The target was a MYND-type domain-containing protein from Aspergillus.

Target sequence: MLRHEVLPYIRQKLDTDGLGEQMLAACRAKEGDKELFDPPKYTTILMGALIMRAGGQISPASLEHLRALVSQVTCNVRYVLPLADEAFRSPGRAQFLAALYHYQAGVPRSFEVTSCFHCGQIESDVGHALRRCGRCKEAWYCDKDCQRGHWRDHKHSCVPMDERRMLNV

Starting minibinder sequence: SEREEEIAQVALAFIRLLASELGIDLDDDDDDDDDGRRRFLRRVERKPRRAVRRGKIRPSDYHIFQAAMSFIR

All structures and binding changes described here were predicted by computer, and none was measured.

## Round 1: positions 61, 63, 66 and 68

Four mutations were made in the binder's third helix: Asp61 to Ala, His63 to Lys, Gln66 to Phe and Ala68 to Leu. Against the starting design, they were predicted to win on binding by a wide margin.

Ala68 had made no lasting contact, whereas Leu68 reached the target's Leu50, and binder Ile7 also gained contact with target Gln22. Position 63 gave up target Tyr42 for a glancing contact with Pro39, position 66 lost target Phe37, and position 61 stayed clear of the target. The added hydrophobic packing at Leu50 was a plausible source of the gain, but no mutation was tested alone. This variant became the parent, the best design so far and the basis for the next round.

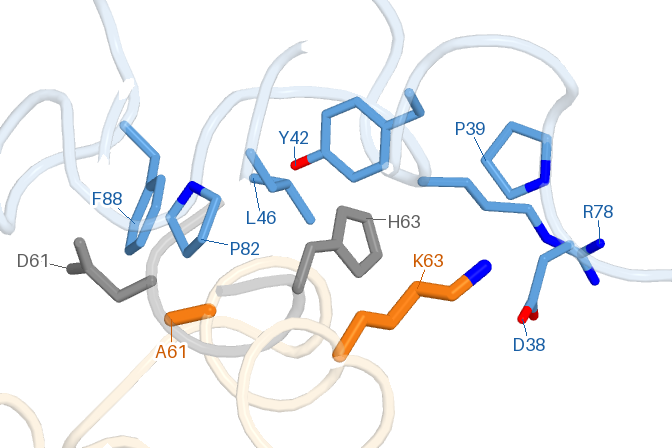
His63 to Lys and Asp61 to Ala, with old side chains in gray, new ones in orange and target residues, including Pro39, Tyr42 and Leu46, in blue. Throughout, dashed lines are the polar contacts of just the one model drawn; the text counts only contacts that most of the models share.

## Round 2: position 3

With Arg3 to Lys, in the binder's first helix, the complex was predicted to bind less tightly than the parent.

Arg3 had formed hydrogen bonds to the target's Gln22 and the backbone of Asp17 while resting against Leu19. Lys3 kept only a packing contact with Gln22. Binder Glu6 picked up Leu19, but Ile7 lost Gln22. Lysine preserved the charge, so the loss probably reflected geometry: its single amino group could not reproduce the reach of arginine's branched tip. The parent was kept.

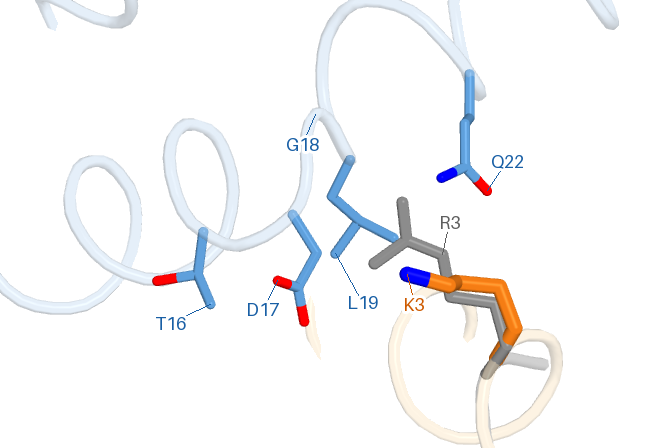
Arg3 to Lys beside target Asp17, Leu19 and Gln22.

## Round 3: positions 3, 27, 58 and 63

The combination of Arg3 to Ala, Asp27 to Glu, Arg58 to Ser and Lys63 to Ile seemed to make little difference to predicted binding.

Ala3 lost the hydrogen bonds and only grazed target Leu19 and Gln22. However, Ser58 removed a positive charge from near target Arg89, and Ile63 settled against target Tyr42. Loop position 27 remained out of contact. The binder shifted, its Glu6 forming a salt bridge with target Lys13 and its Val10 leaving target Leu19. Gains and losses may have cancelled, and none of the mutations was carried forward.

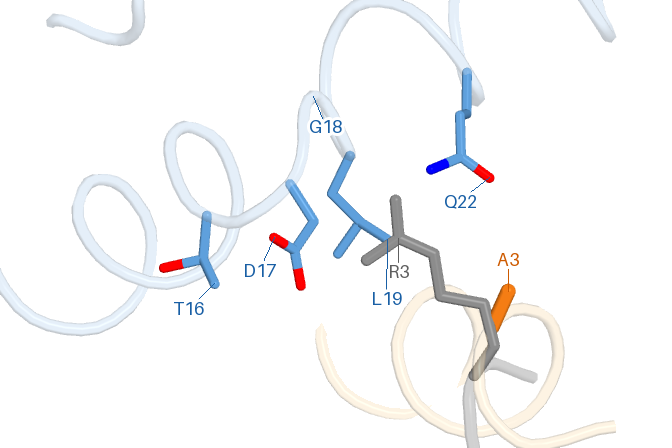
Arg3 to Ala near target Asp17, Leu19 and Gln22.

## Round 4: position 21

Glu21 to Ile, in the binder's first helix, left predicted affinity greatly diminished.

Glu21 had formed a salt bridge with target Arg53, although it also lay against the like-charged Glu112. Ile21 could not pair with arginine and merely brushed target Leu83 and Glu112. Contacts changed along the helix too: binder Phe14 traded target Ala54 for Met47 and Ile51, while binder Ala13 and Ile7 lost target Tyr9 and Gln22, respectively. The salt bridge was apparently worth more than relief from the nearby repulsion, and Glu21 stayed.

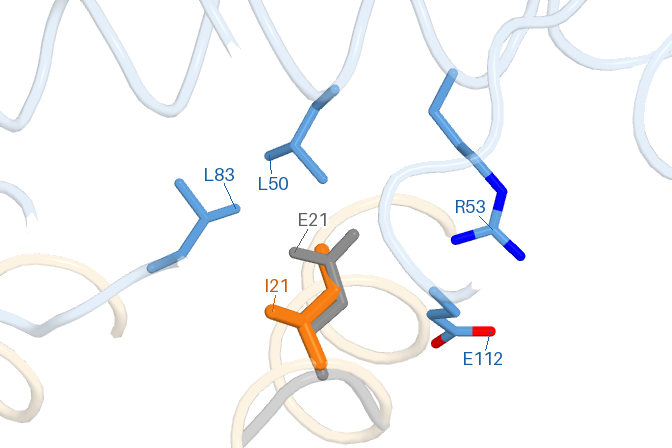
Glu21 to Ile among target Leu50, Arg53, Leu83 and Glu112, with the old binder laid onto the new pose.

## Round 5: position 63

Against the parent, Lys63 to Glu likely lost on binding, according to the model.

Lys63 had only skimmed target Pro39, and Glu63 made similarly slight contact with Tyr79. Elsewhere, binder Leu18 came away from target Leu50. The charge reversal may have been unfavorable, but these sparse contacts did not establish why. The mutation was dropped.

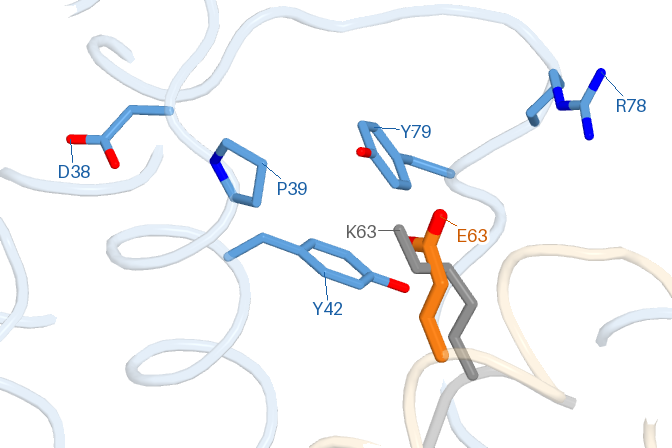
Lys63 to Glu with target Asp38, Pro39, Tyr42, Arg78 and Tyr79.

## Round 6: positions 3, 6, 58 and 71

The variant carrying Arg3 to Met, Glu6 to Gln, Arg58 to Gln and Phe71 to Ile was predicted to bind far less tightly than the parent.

The model could not place this binder reliably, so only the old contacts were informative. Phe71, in the third helix, had covered target Met23, Ala26, Cys27 and Met47, a hydrophobic patch that the smaller isoleucine might fill poorly. Methionine could not replace the hydrogen bonds of Arg3. Glu6 had been marginal, and Arg58 had lain near a like charge. The loss could not be assigned to one mutation, and all were discarded.

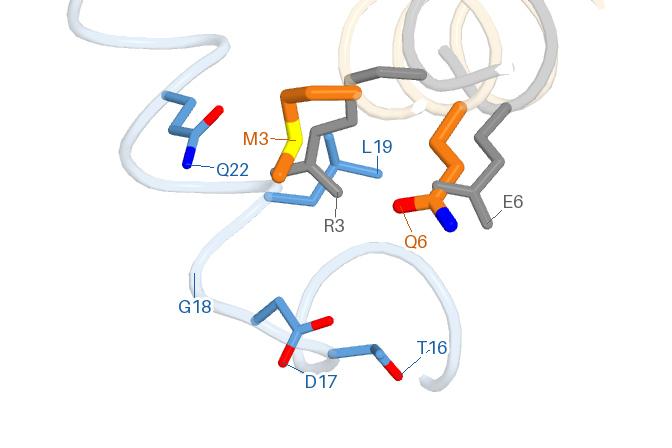
Arg3 to Met and Glu6 to Gln near target Asp17, Leu19 and Gln22.

## Round 7: position 20

Ser20 to Asp, in the binder's first helix, seemed to help binding in the model.

Serine had no consistent partner, whereas Asp20 formed a salt bridge with the target's Arg3. The carboxylate probably improved the interface by pairing with this positive charge while leaving existing contacts intact. The variant became the parent.

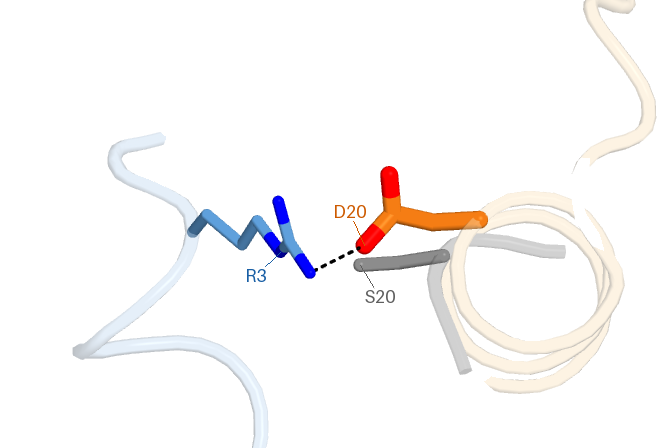
Ser20 to Asp beside the target's Arg3.

## Round 8: position 22

After Leu22 to Met in the binder, predicted affinity remained about that of the parent.

Leu22 had made only a fleeting contact with target Glu86. Met22 had no regular partner, and the binder shifted position. Exchanging hydrophobic side chains at this peripheral site evidently mattered little, and leucine was retained.

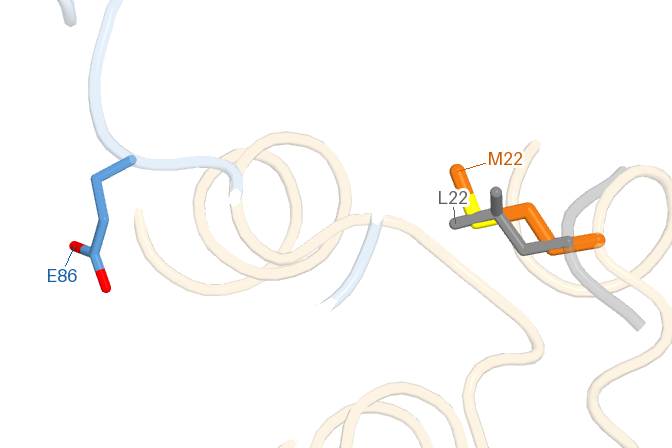
Leu22 to Met near target Glu86.

## Round 9: position 64

Ile64 to Met, in the binder's third helix, was predicted to beat the parent on binding.

Both side chains lay against target Leu46 and Leu50, but with methionine the binder moved. Binder Leu17 gained target Ile10, binder Arg49 reached target Leu83, and binder Arg58 formed a salt bridge with target Glu112. Binder Glu21 drew away from that same glutamate, while Val10 lost target Met23. The flexible, unbranched methionine may have allowed a better seating of the whole binder. This variant became the parent.

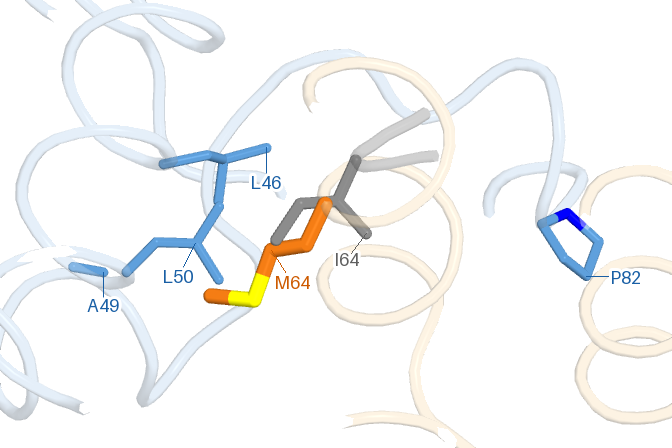
Ile64 to Met among target Leu46, Ala49, Leu50 and Pro82.

## Round 10: position 17

With Leu17 to Tyr in the binder's first helix, the modelled complex bound about as tightly as the parent.

Leu17 had nestled against target Val6, Leu7 and Ile10. Tyr17 kept the first two and exchanged Ile10 for packing and a hydrogen bond with target Arg53, while binder Ala13 lost target Tyr9. The polar gain seemed to balance the lost packing, and the parent was unchanged.

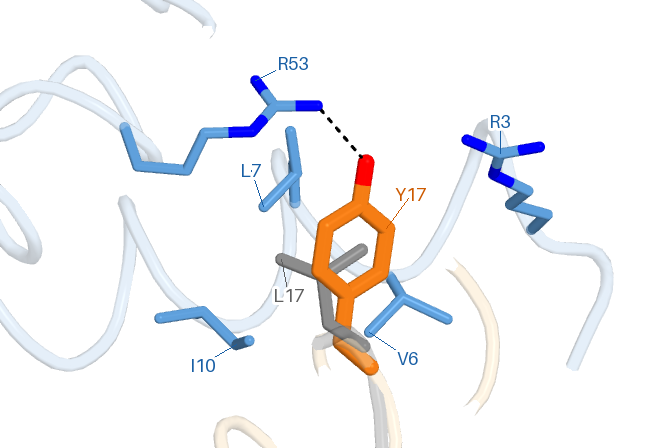
Leu17 to Tyr with target Val6, Leu7, Ile10 and Arg53.

## Round 11: positions 3, 6, 9 and 17

Together, Arg3 to Ala, Glu6 to Thr, Gln9 to Arg and Leu17 to Val seemed to hurt predicted binding severely.

Ala3 made no stable contact, Thr6 scarcely reached target Leu19, and Arg9 lost the light contact Gln9 had with target Tyr9. The shorter Val17 held target Val6 and Leu7 but missed Ile10. Binder Ile7 lost target Gln22, and the contacts gained by binder Arg49 and Arg58 in round 9 disappeared. Since Ala3 had also appeared in the neutral round 3, the damage may have accumulated along the first helix. The variant was set aside.

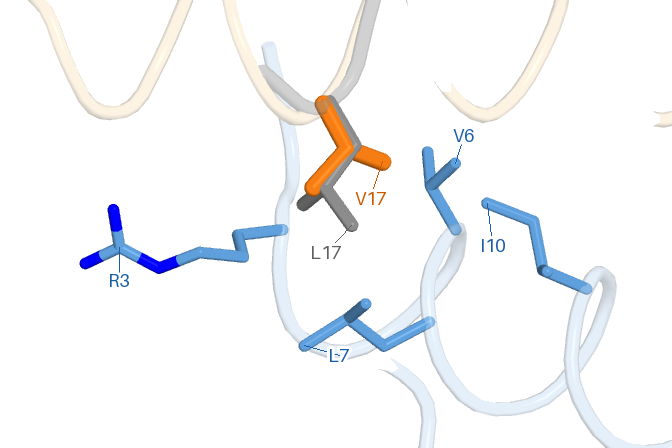
Leu17 to Val beside target Val6, Leu7 and Ile10.

## Round 12: positions 3, 14, 17 and 71

With Arg3 to Ile, Phe14 to Lys, Leu17 to Arg and Phe71 to Met, predicted affinity fell far below the parent's.

No dependable binding arrangement emerged. In the parent, Phe14 had sat among target Ile10, Leu14, Leu50 and Ala54, and Leu17 had also occupied a nonpolar site. Placing charges at both was probably costly, because burying a charge strips away its water without supplying a partner. The hydrogen bonds of Arg3 and the ring of Phe71 were removed too, so the causes could not be separated. The parent stood.

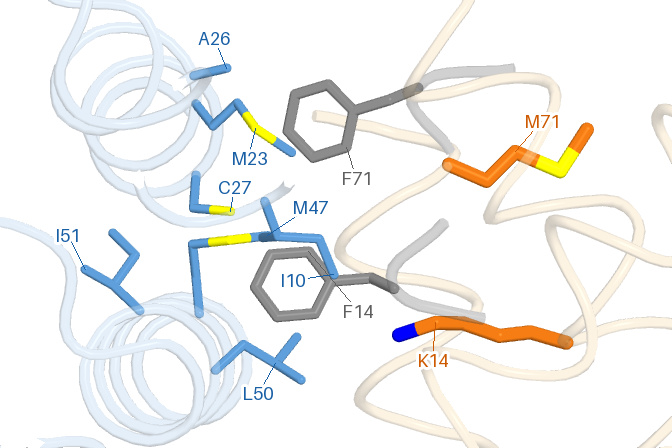
Phe71 to Met and Phe14 to Lys, laid onto the earlier design's pose, near target Ile10, Met23, Cys27, Met47 and Leu50.

## Round 13: position 59

Pro59 to Leu, at the start of the binder's third helix, likely tied with the parent on predicted binding.

Proline had rested against target Pro82 and Arg89. Leucine contacted Asp85 instead, and binder Arg58 gained a hydrogen bond to target Gln95. One set of contacts appeared to substitute for another, and Pro59 was kept.

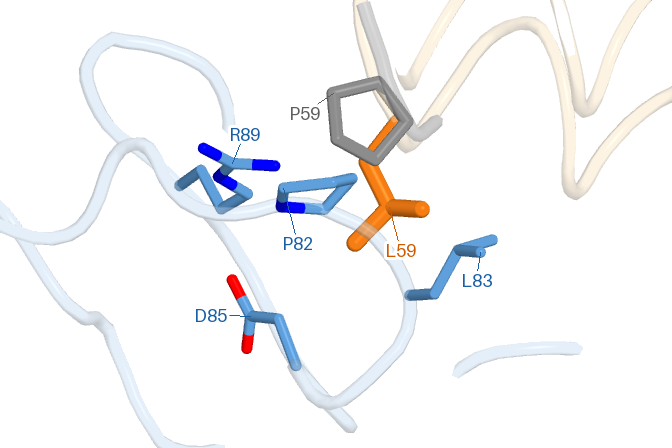
Pro59 to Leu with target Pro82, Leu83, Asp85 and Arg89.

## Round 14: positions 20, 21, 22 and 63

The variant with Asp20 to Asn, Glu21 to Ile, Leu22 to Gln and Lys63 to Asp was expected to bind much more weakly than the parent.

Its position on the target was uncertain. The mutations removed the acids that paired with target Arg3 and Arg53, and replaced Leu22, which now lay against target Glu112. They also put a negative charge where Lys63 had brushed target Leu46, Leu83 and Asp85. Glu21 to Ile had been very damaging alone and could have explained much of the loss. None of these changes was adopted.

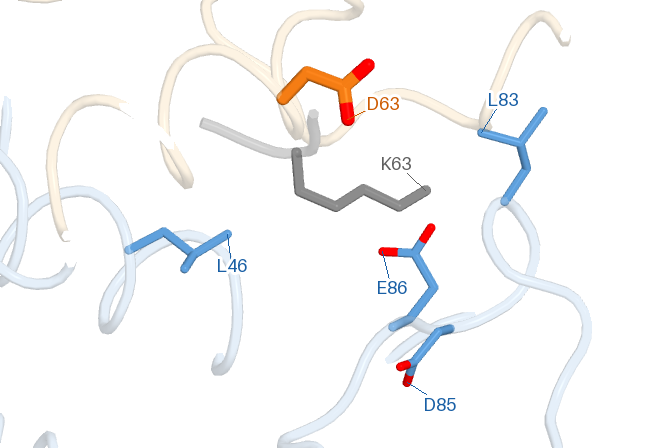
Lys63 to Asp, laid onto the earlier design's pose, near target Leu46, Leu83, Asp85 and Glu86.

## Round 15: position 3

Arg3 to Asn in the binder seemed not to matter for predicted binding.

Asn3 lost the hydrogen bond to the backbone of target Asp17 but kept the one to Gln22 and the contact with Leu19. Binder Glu6 and Val10 left Leu19, Ile7 left Gln22, and Glu6 approached the like-charged Asp17. The tie despite these losses suggested that neither a positive charge nor the backbone bond was essential. Arg3 remained in the parent.

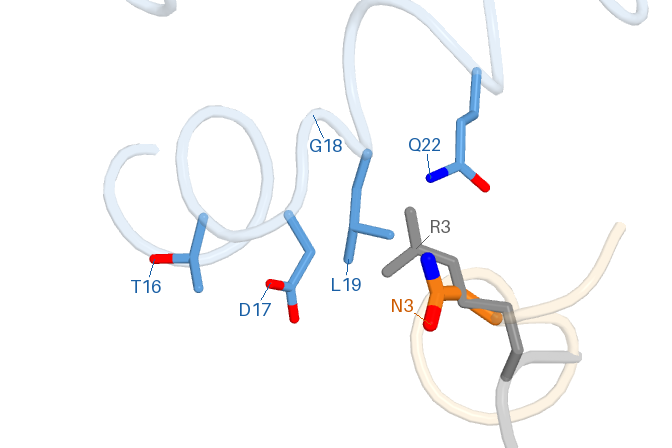
Arg3 to Asn beside target Asp17, Leu19 and Gln22.

## Round 16: position 18

Leu18 to Met, in the binder's first helix, preserved roughly the parent's predicted affinity.

Both residues leaned on target Leu50, and no other contact changed. Two hydrophobic side chains of similar size apparently served equally well, so leucine stayed.

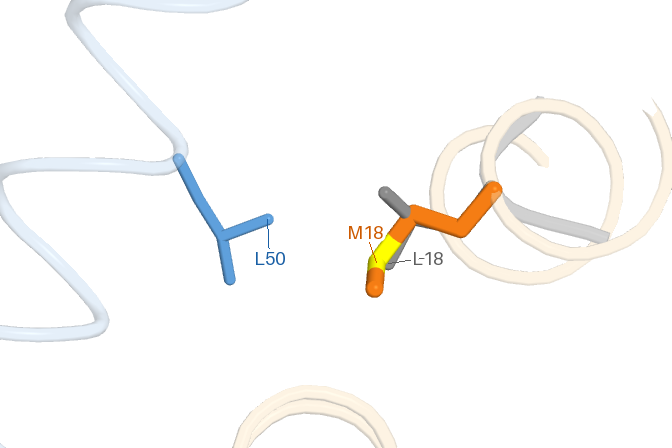
Leu18 to Met against target Leu50.

## Round 17: position 3

Against the parent, Arg3 to Tyr in the binder was predicted to lose heavily on binding.

Tyr3 lay against target Leu19 and Gln22 but made neither of arginine's hydrogen bonds. The neighboring contacts changed just as they had with asparagine, which pointed to the lost Gln22 hydrogen bond, or the bulk of the ring, as the difference. Lysine had also lost that bond and fared worse, although round 3 showed that its absence could be tolerated alongside other changes. The mutation was not kept.

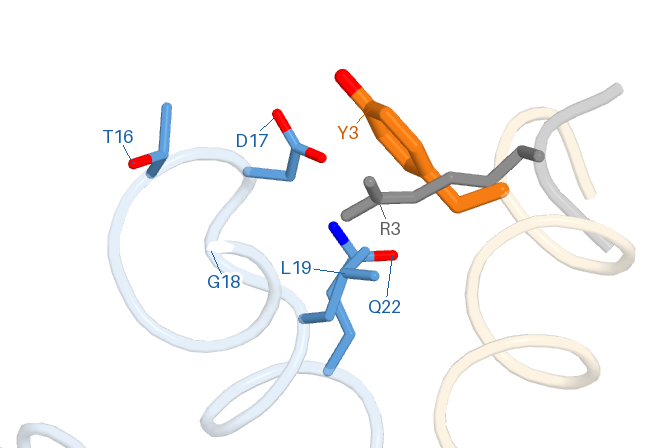
Arg3 to Tyr beside target Asp17, Leu19 and Gln22.

## The resulting design

The best design was the round 9 variant, carrying Ser20 to Asp, Asp61 to Ala, His63 to Lys, Ile64 to Met, Gln66 to Phe and Ala68 to Leu. It was predicted to bind far better than the starting design, with a confidently modelled interface.

Final sequence: SEREEEIAQVALAFIRLLADELGIDLDDDDDDDDDGRRRFLRRVERKPRRAVRRGKIRPSAYKMFFALMSFIR

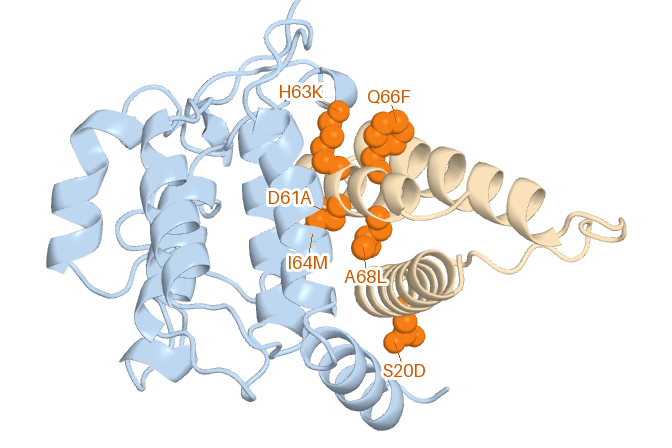
The final complex, with the target in pale blue, the binder in pale orange and side chains that differ from the start as orange spheres.

## What the predictions favored

The predictions favored a hydrophobic center flanked by polar pairings. Binder Phe14, Leu18, Met64 and Leu68 converged on target Leu50, with methionine preferred to isoleucine at position 64 and equivalent to leucine at 18. Binder Ile7, Val10 and Ala13 extended the nonpolar face, and position 17 accepted leucine or tyrosine against target Val6 and Leu7. Phe71 covered the patch around target Met23 and Met47, although it and Phe14 were only ever changed in combination with other residues.

Around this center, the model favored acids at binder positions 20 and 21, facing target Arg3 and Arg53. Binder position 3 did best with arginine or asparagine, both able to hydrogen bond to target Gln22. Positions 22 and 59 tolerated methionine and leucine, respectively.

The predictions argued against isoleucine at binder position 21, lysine or tyrosine at 3, and an acid at 63. On the less direct evidence of combined mutations, they also discouraged charges at 14 and 17 and smaller side chains at 17 and 71.